# Substitutions in a minibinder against a gammaproteobacterial acyltransferase

The target is an acyltransferase from Gammaproteobacteria, or possibly one domain of it.

Target sequence: MLLFFLNMIFSILTGNVNKFFIRHYTSVIRNHEGLSGSIDNKVFIRSLFSSPGLYINASNGIKVGKNLLIGPNVSIISSSHDISKGYPAKANVGSIIIGNDCWLGDGVKILPEVIIGDNTVVAAGSIVNKSFPKGGCILAGVPAKIVKYMDNK

Starting design, a minibinder of 63 residues: MEEEVEKFFDKVEKKYEGKIFVAAYMKKFKIVVLKLEDGTQKPLDANKKSFDEIYEMIEEFFQ

Folding the sequences together gives this model.
Amino acid sequence: MLLFFLNMIFSILTGNVNKFFIRHYTSVIRNHEGLSGSIDNKVFIRSLFSSPGLYINASNGIKVGKNLLIGPNVSIISSSHDISKGYPAKANVGSIIIGNDCWLGDGVKILPEVIIGDNTVVAAGSIVNKSFPKGGCILAGVPAKIVKYMDNK
Amino acid sequence: MEEEVEKFFDKVEKKYEGKIFVAAYMKKFKIVVLKLEDGTQKPLDANKKSFDEIYEMIEEFFQ
Repeated sequence: MLLFFLNMIFSILTGNVNKFFIRHYTSVIRNHEGLSGSIDNKVFIRSLFSSPGLYINASNGIKVGKNLLIGPNVSIISSSHDISKGYPAKANVGSIIIGNDCWLGDGVKILPEVIIGDNTVVAAGSIVNKSFPKGGCILAGVPAKIVKYMDNK
Repeated sequence: MEEEVEKFFDKVEKKYEGKIFVAAYMKKFKIVVLKLEDGTQKPLDANKKSFDEIYEMIEEFFQ
């Protein structure tokens, strides 16, 4: 009950009201209009509601699949700067795509242009700086790498 | 199949309303993840477990 009240008030005060979700009051979501895909999915909505300390920057788009579970302190950063054009130049980068049935552990960082395939677990504390579009795996480390492929059956 | 999983987790979420925000099933990994009231996540090993056994694991966790 208290959490709903805090989340709602902070969404109103920061101008982050939308028809799909109410984010945790400690989280930051920039350019939420850039979120696409299964953004009306219960697991995604409740992840945003209940996970403190998120930083989600959808400036260059973030497409999410069904049943994306997001732990606390996760960053999903679809924005970058083009250093070659001097400061403060904005970079043109591709969107982040996260497939179906993925789980992001505590403190995970997803960097720009990363594509993560279906059925992927990203272990707590990992920084994903490249794509893993095949999915079906566990990613871990800084930088993240595949530590296990899951048997399809 | 998918309906049965959904019905089971709706039952769990209703029973533990206020303690669990969502119970997610990572079916390829055979893991049930509980998203708890404090925002943390509790994974439960569902490999070779029936729904009744998973339910008992959840009950034991909240004891």

All structures and binding effects are computed rather than measured, so they may be in error.

Trial 1. V22L leaves predicted affinity about level with that of the starting design, which remains the working design. Val22, on the binder's first strand, lies against Val43 and Arg46 of a target helix. Leucine keeps these contacts and also reaches the target's Lys42, but the added reach brings no evident benefit.

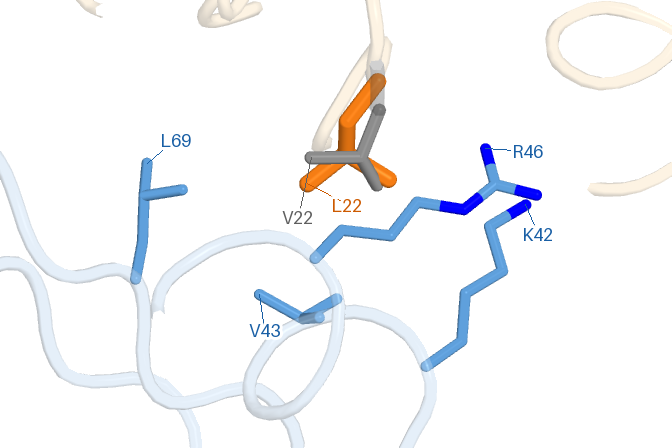
V22L beside target Lys42, Val43, Arg46 and Leu69, with the old side chain gray, the new one orange and target residues blue. Only one of the repeated predictions is pictured each time, with dashes for its possible hydrogen bonds; the text follows the consensus of the predictions, so the two can differ.

Trial 2. E13L is computed to be roughly neutral and is not kept. Glu13, on the binder's first helix, forms salt bridges with target Lys42 and Arg46, whereas leucine only rests against Arg46. Other contacts shift in both directions. Nonpolar packing may offset the lost charge pairing, and binder Asp10 still pairs with target Lys42.

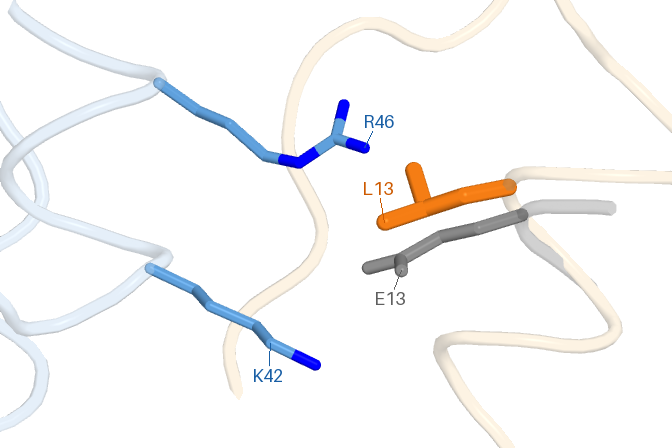
E13L with target Lys42 and Arg46.

Trial 3. With V22I, predicted affinity is lower, and valine stays. The variant cannot be placed reliably on the target, so the fate of valine's contacts with target Val43 and Arg46 is unknown. Leucine has the same mass and is tolerated, which suggests a problem of shape, as isoleucine branches closer to the backbone.

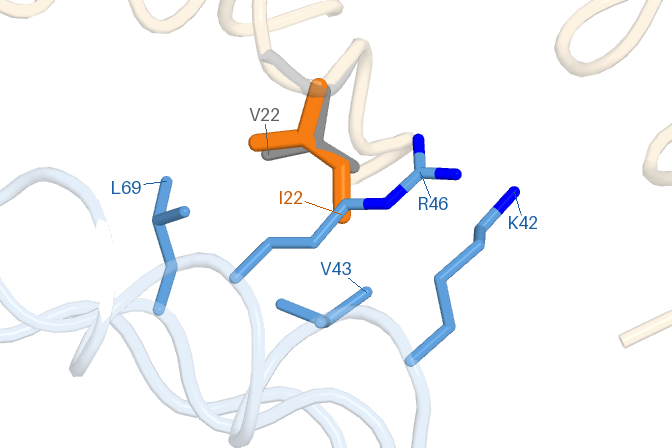
V22I with target Lys42, Val43, Arg46 and Leu69.

Trial 4. K28L makes little difference to predicted affinity and is set aside. Lys28 sits in a binder loop against target Asn119. Leucine keeps that contact and adds target Gly136 and Met150, while binder Phe29 loses touch with target Thr120. The positive charge appears dispensable here.

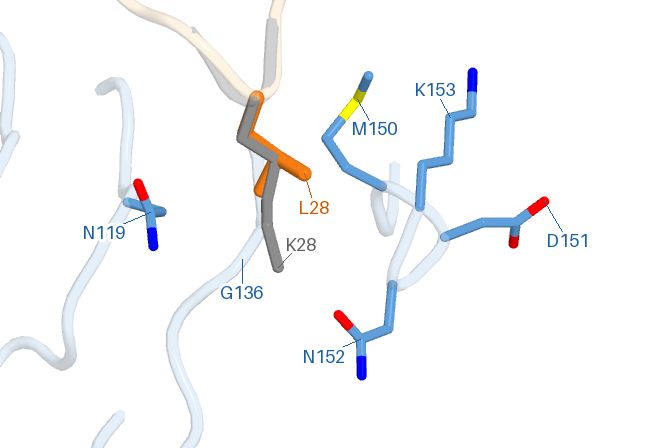
K28L near target Asn119, Gly136 and Met150.

Trial 5. M26H is strongly disfavored by the calculation, so methionine is retained. Met26, on the binder's first strand, lies against target Trp103, and no dependable binding arrangement emerges for the variant. A flexible, nonpolar methionine can mold itself to an indole ring, and the stiffer, more polar histidine probably cannot reproduce that fit.

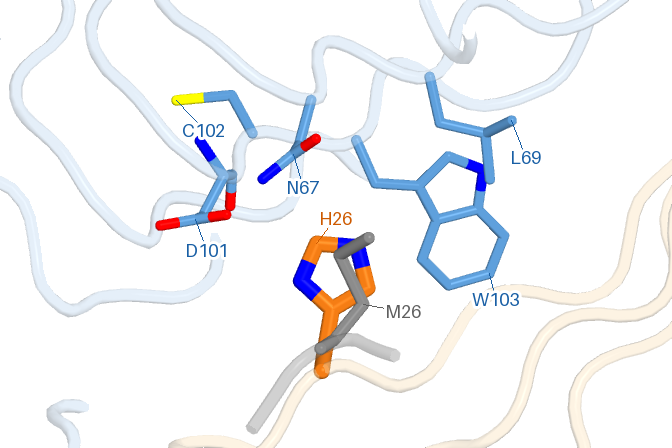
M26H with target Asn67, Leu69, Asp101, Cys102 and Trp103.

Trial 6. Q41H gives higher predicted affinity and enters the working design. Gln41, on the binder's third strand, touches target Leu69, Gly71 and Trp103 and forms a hydrogen bond with Trp103. Histidine preserves all but the Gly71 contact, and its ring may supply the same bond from a flatter, less mobile side chain. Changes elsewhere could also matter: binder Ala24 meets target Val43, binder Lys27 forms a salt bridge with target Asp101, and binder Phe29 leaves target Thr120.

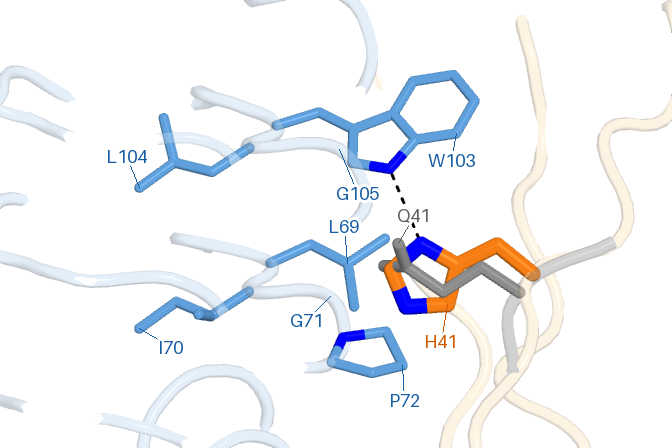
Q41H near target Leu69, Gly71 and Trp103.

Trial 7. V33N is computed to be unfavorable and is dropped. On the binder's second strand, valine and asparagine both contact target Leu69 and Trp103. The amide gains no hydrogen bond to the target, so the likely cost is a polar group held against nonpolar side chains. Among other shifts, binder Ala24 separates from target Leu69, and the salt bridge from binder Lys27 breaks.

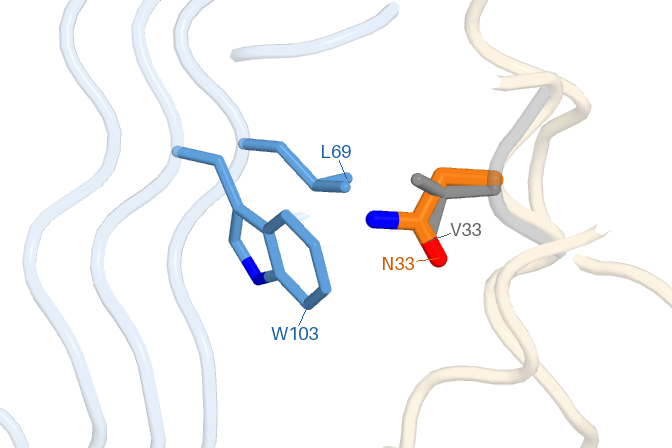
V33N with target Leu69 and Trp103.

Trial 8. Predicted affinity is essentially unchanged by K28Q, and lysine stays. In the working design, Lys28 touches target Asn119, Gly136 and Met150. Glutamine keeps only Asn119 of these and adds a hydrogen bond to target Asn152. Binder Ala24 and Lys27 lose their links to target Val43 and Asp101, so these either contribute little or are offset by the new bond.

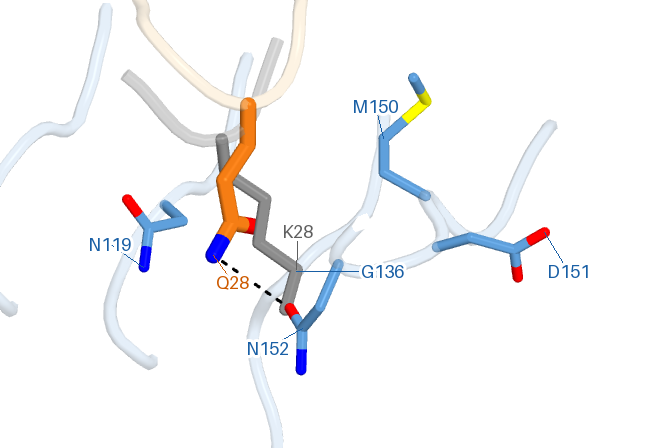
K28Q near target Asn119, Gly136, Met150 and Asn152.

Trial 9. V33I and H41Y together give much lower predicted affinity, and neither is kept. Binder Val33 and His41 both lie against target Leu69 and Trp103, and the variant has no reliable modelled position. Enlarging both side chains may crowd this shared surface, and tyrosine may miss histidine's hydrogen bond, but the effects cannot be separated.

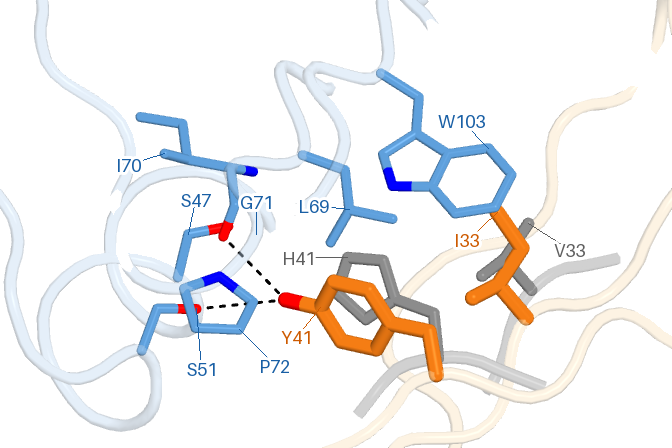
V33I and H41Y near target Leu69, Gly71 and Trp103.

Trial 10. The combination of F29L and I31V is favored by the calculation, and both are carried forward. Phe29, in the binder loop, contacts target Asn119, Val121, Cys137, Ile138 and Met150, while the smaller leucine touches Trp103 and Met150. Binder position 31, on the second strand, has no consistent target contact before or after, and binder Ala24 loses target Leu69. These contacts do not explain the gain, and neither substitution can be credited alone.

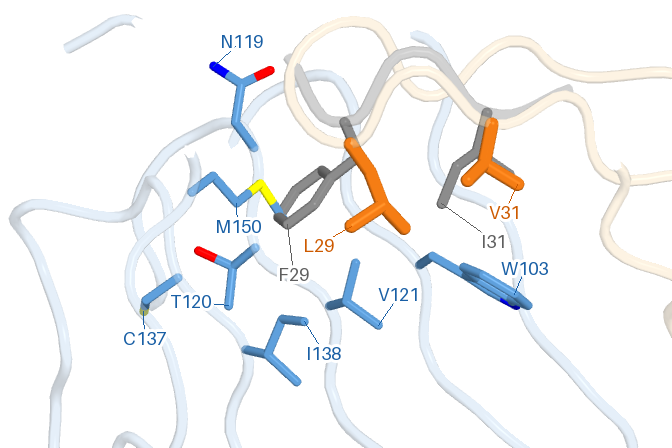
F29L and I31V near target Trp103, Asn119, Val121, Cys137, Ile138 and Met150.

Trial 11. With L29H, predicted affinity is higher, and the variant becomes the working design. Histidine gives up leucine's contact with target Trp103, keeps Met150, reaches Val121 and Cys137, and forms a hydrogen bond with the backbone of Asn119. Binder Ala24 also regains target Leu69. The site seems to suit a ring that can cover nonpolar side chains while satisfying a polar backbone group.

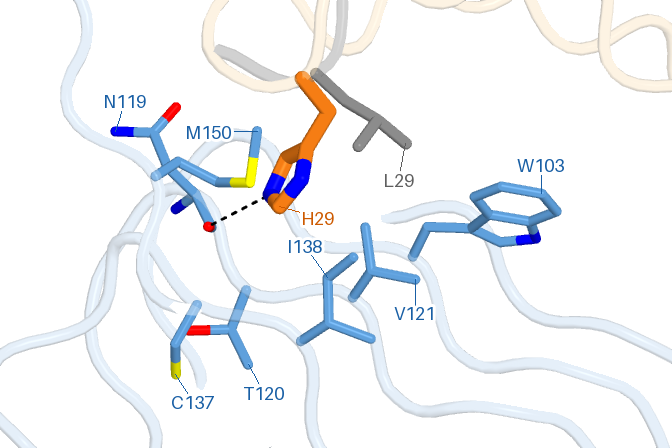
L29H near target Trp103, Asn119, Val121, Cys137 and Met150.

Trial 12. The calculation strongly disfavors P43Y, and proline stays. Pro43, on the binder's third strand, rests against target Trp103, but the tyrosine variant yields no trustworthy complex. The much larger side chain may not fit beside the indole, or the strand may depend on proline's restricted backbone.

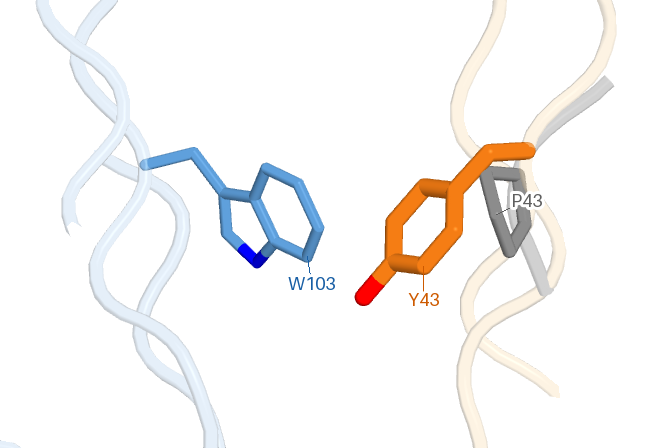
P43Y with target Trp103.

Trial 13. V22L combined with H29F is computed to be unfavorable, leaving the working design as it is. Binder Leu22 touches target Val43 and Arg46, just as valine does. Binder Phe29 spreads onto target Thr120 and Ile138 but lacks the hydrogen bond to Asn119, and binder Ala24 and Met26 lose target Leu69. Because V22L is neutral in trial 1, losing the histidine is the likelier cause, although this trial does not isolate it.

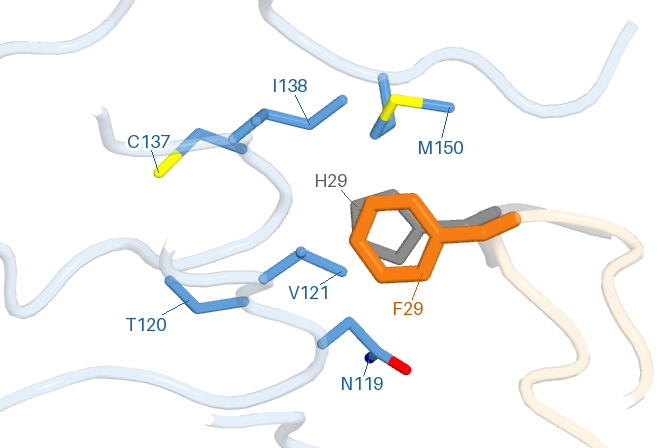
H29F with target Asn119, Thr120, Val121, Cys137, Ile138 and Met150.

Trial 14. F21M is computed to be favorable and joins the working design. Phe21, on the binder's first strand, contacts target Leu3, Phe49 and Ser50 and makes a backbone hydrogen bond to target Arg46. Methionine retains everything except Leu3, while binder Val22 gains target Lys42 and binder Lys35 gains target Leu69. A flexible chain in place of the rigid ring may let the nearby strands settle closer to the target.

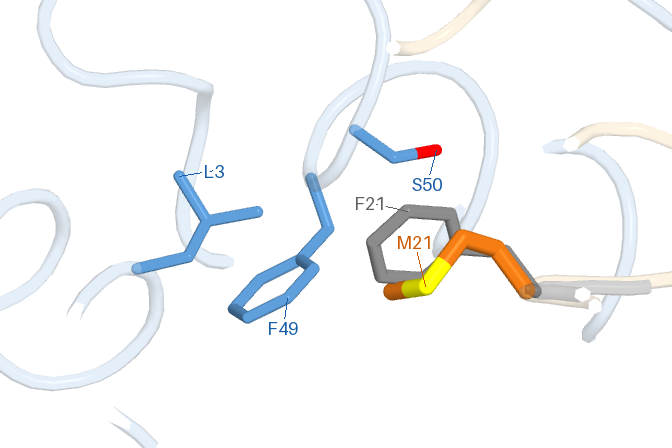
F21M with target Leu3, Phe49 and Ser50.

Trial 15. K28N lowers predicted affinity and is not adopted. Asparagine keeps the contact with target Asn119 and adds a hydrogen bond to Asn152, as glutamine does without penalty in trial 8. Here binder Tyr25 loses its backbone hydrogen bond to target Asn67, and binder Ala24 loses target Val43. Bonding through the shorter amide may pull the loop and adjoining strand out of place, though the two trials start from different designs.

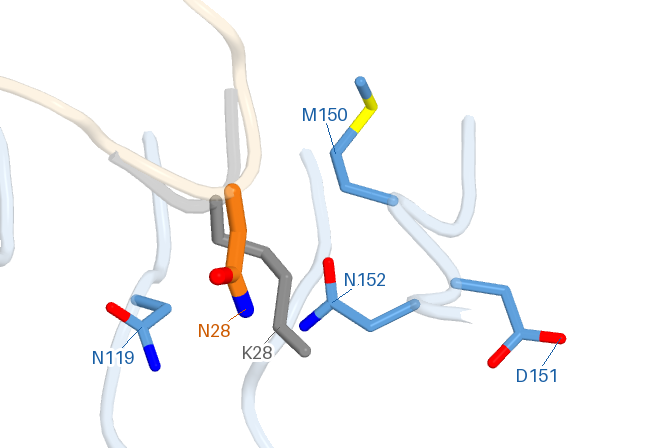
K28N with target Asn119, Met150, Asp151 and Asn152.

Trial 16. When V31H and K35E are made together, predicted affinity is far lower, and both are discarded. Lys35, on the binder's second strand, runs along target Ser47, Ser50, Ser51 and Leu69, with hydrogen bonds to Ser51 and the Ile70 backbone. Glutamate makes only hydrogen bonds, to Ser50 and Ser51. Binder Val31 just grazes target Trp103, and His31 finds no lasting contact. The loss of lysine's long chain and donor group is a plausible cause, but histidine could also disturb the binder's own packing.

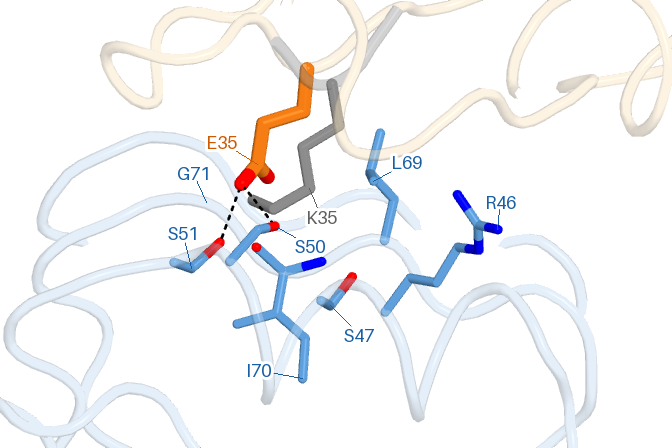
K35E near target Ser47, Ser50, Ser51, Leu69 and Ile70.

Trial 17. E13D with H41V is computed to be highly unfavorable, and the working design stands. Binder Glu13 pairs with target Lys42 and Arg46, while binder His41 contacts target Leu69 and forms a hydrogen bond with Trp103. The variant's placement is too uncertain to show new contacts. Aspartate keeps the charge with less reach, whereas valine removes both the ring and its hydrogen bonding, but this pair alone cannot apportion the loss.

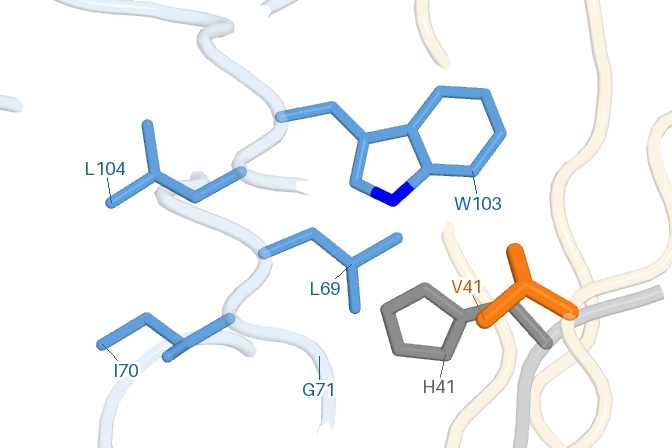
H41V with target Leu69, Ile70, Gly71, Trp103 and Leu104.

Trial 18. H41V alone is strongly disfavored by the calculation, so histidine stays. Again no reliable complex emerges. This substitution is enough to produce a loss like that in trial 17, leaving the effect of E13D unknown. Glutamine and histidine at this position both form a hydrogen bond with target Trp103, which valine's side chain cannot do, and valine may also be too short to fill the site.

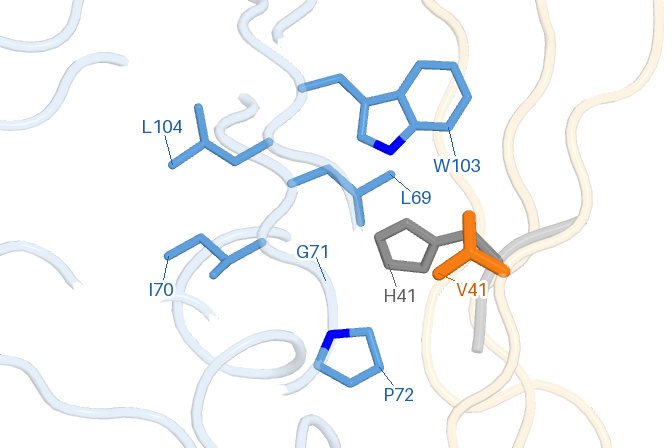
H41V laid onto the earlier design's pose, near target Leu69, Gly71 and Trp103.

The best design overall is the working design from trial 14. It differs from the start by F21M, F29H, I31V and Q41H, its predicted affinity is much higher, and its interface is modelled with confidence.

Final design: MEEEVEKFFDKVEKKYEGKIMVAAYMKKHKVVVLKLEDGTHKPLDANKKSFDEIYEMIEEFFQ

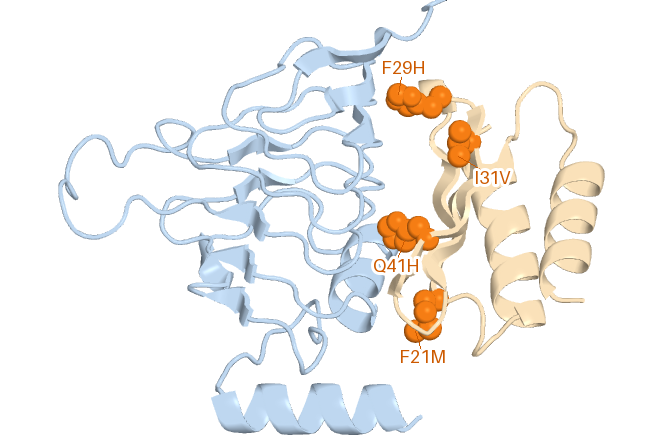
The whole final complex, with the target pale blue, the binder pale orange and the side chains that differ from the start as orange spheres.

The predictions favor a binder whose strands fit closely over target Leu69 and Trp103. Binder Met26, Val33, His41 and Pro43 carry this part of the interface, with Ala24 alongside. Among the variants tried, the preferred side chains are flexible and nonpolar at 26, small and nonpolar at 33, a compact hydrogen-bonding ring at 41, and proline at 43.

Around this center, the calculation favors histidine at binder position 29, where it combines nonpolar contact with a bond to the target's Asn119 backbone, and methionine at 21, against target Phe49 and Ser50. Binder Lys35 supplies a long hydrogen-bond donor to target Ser51 and Ile70, although its value, like that of binder Val31, is tested only in paired substitutions. Binder Asp10 and Glu13 complement the positive charge of the target helix, yet leucine is tolerated at 13. Binder position 22 accepts valine or leucine, and position 28 accepts lysine, leucine or glutamine.

The predictions argue against histidine at binder position 26, asparagine at 28 or 33, isoleucine at 22, valine at 41, tyrosine at 43, and enlarging 33 and 41 together. Touching more of the target does not by itself raise predicted affinity. The favored side chains appear to be those that fit its nonpolar surfaces while preserving the hydrogen bonds beside them.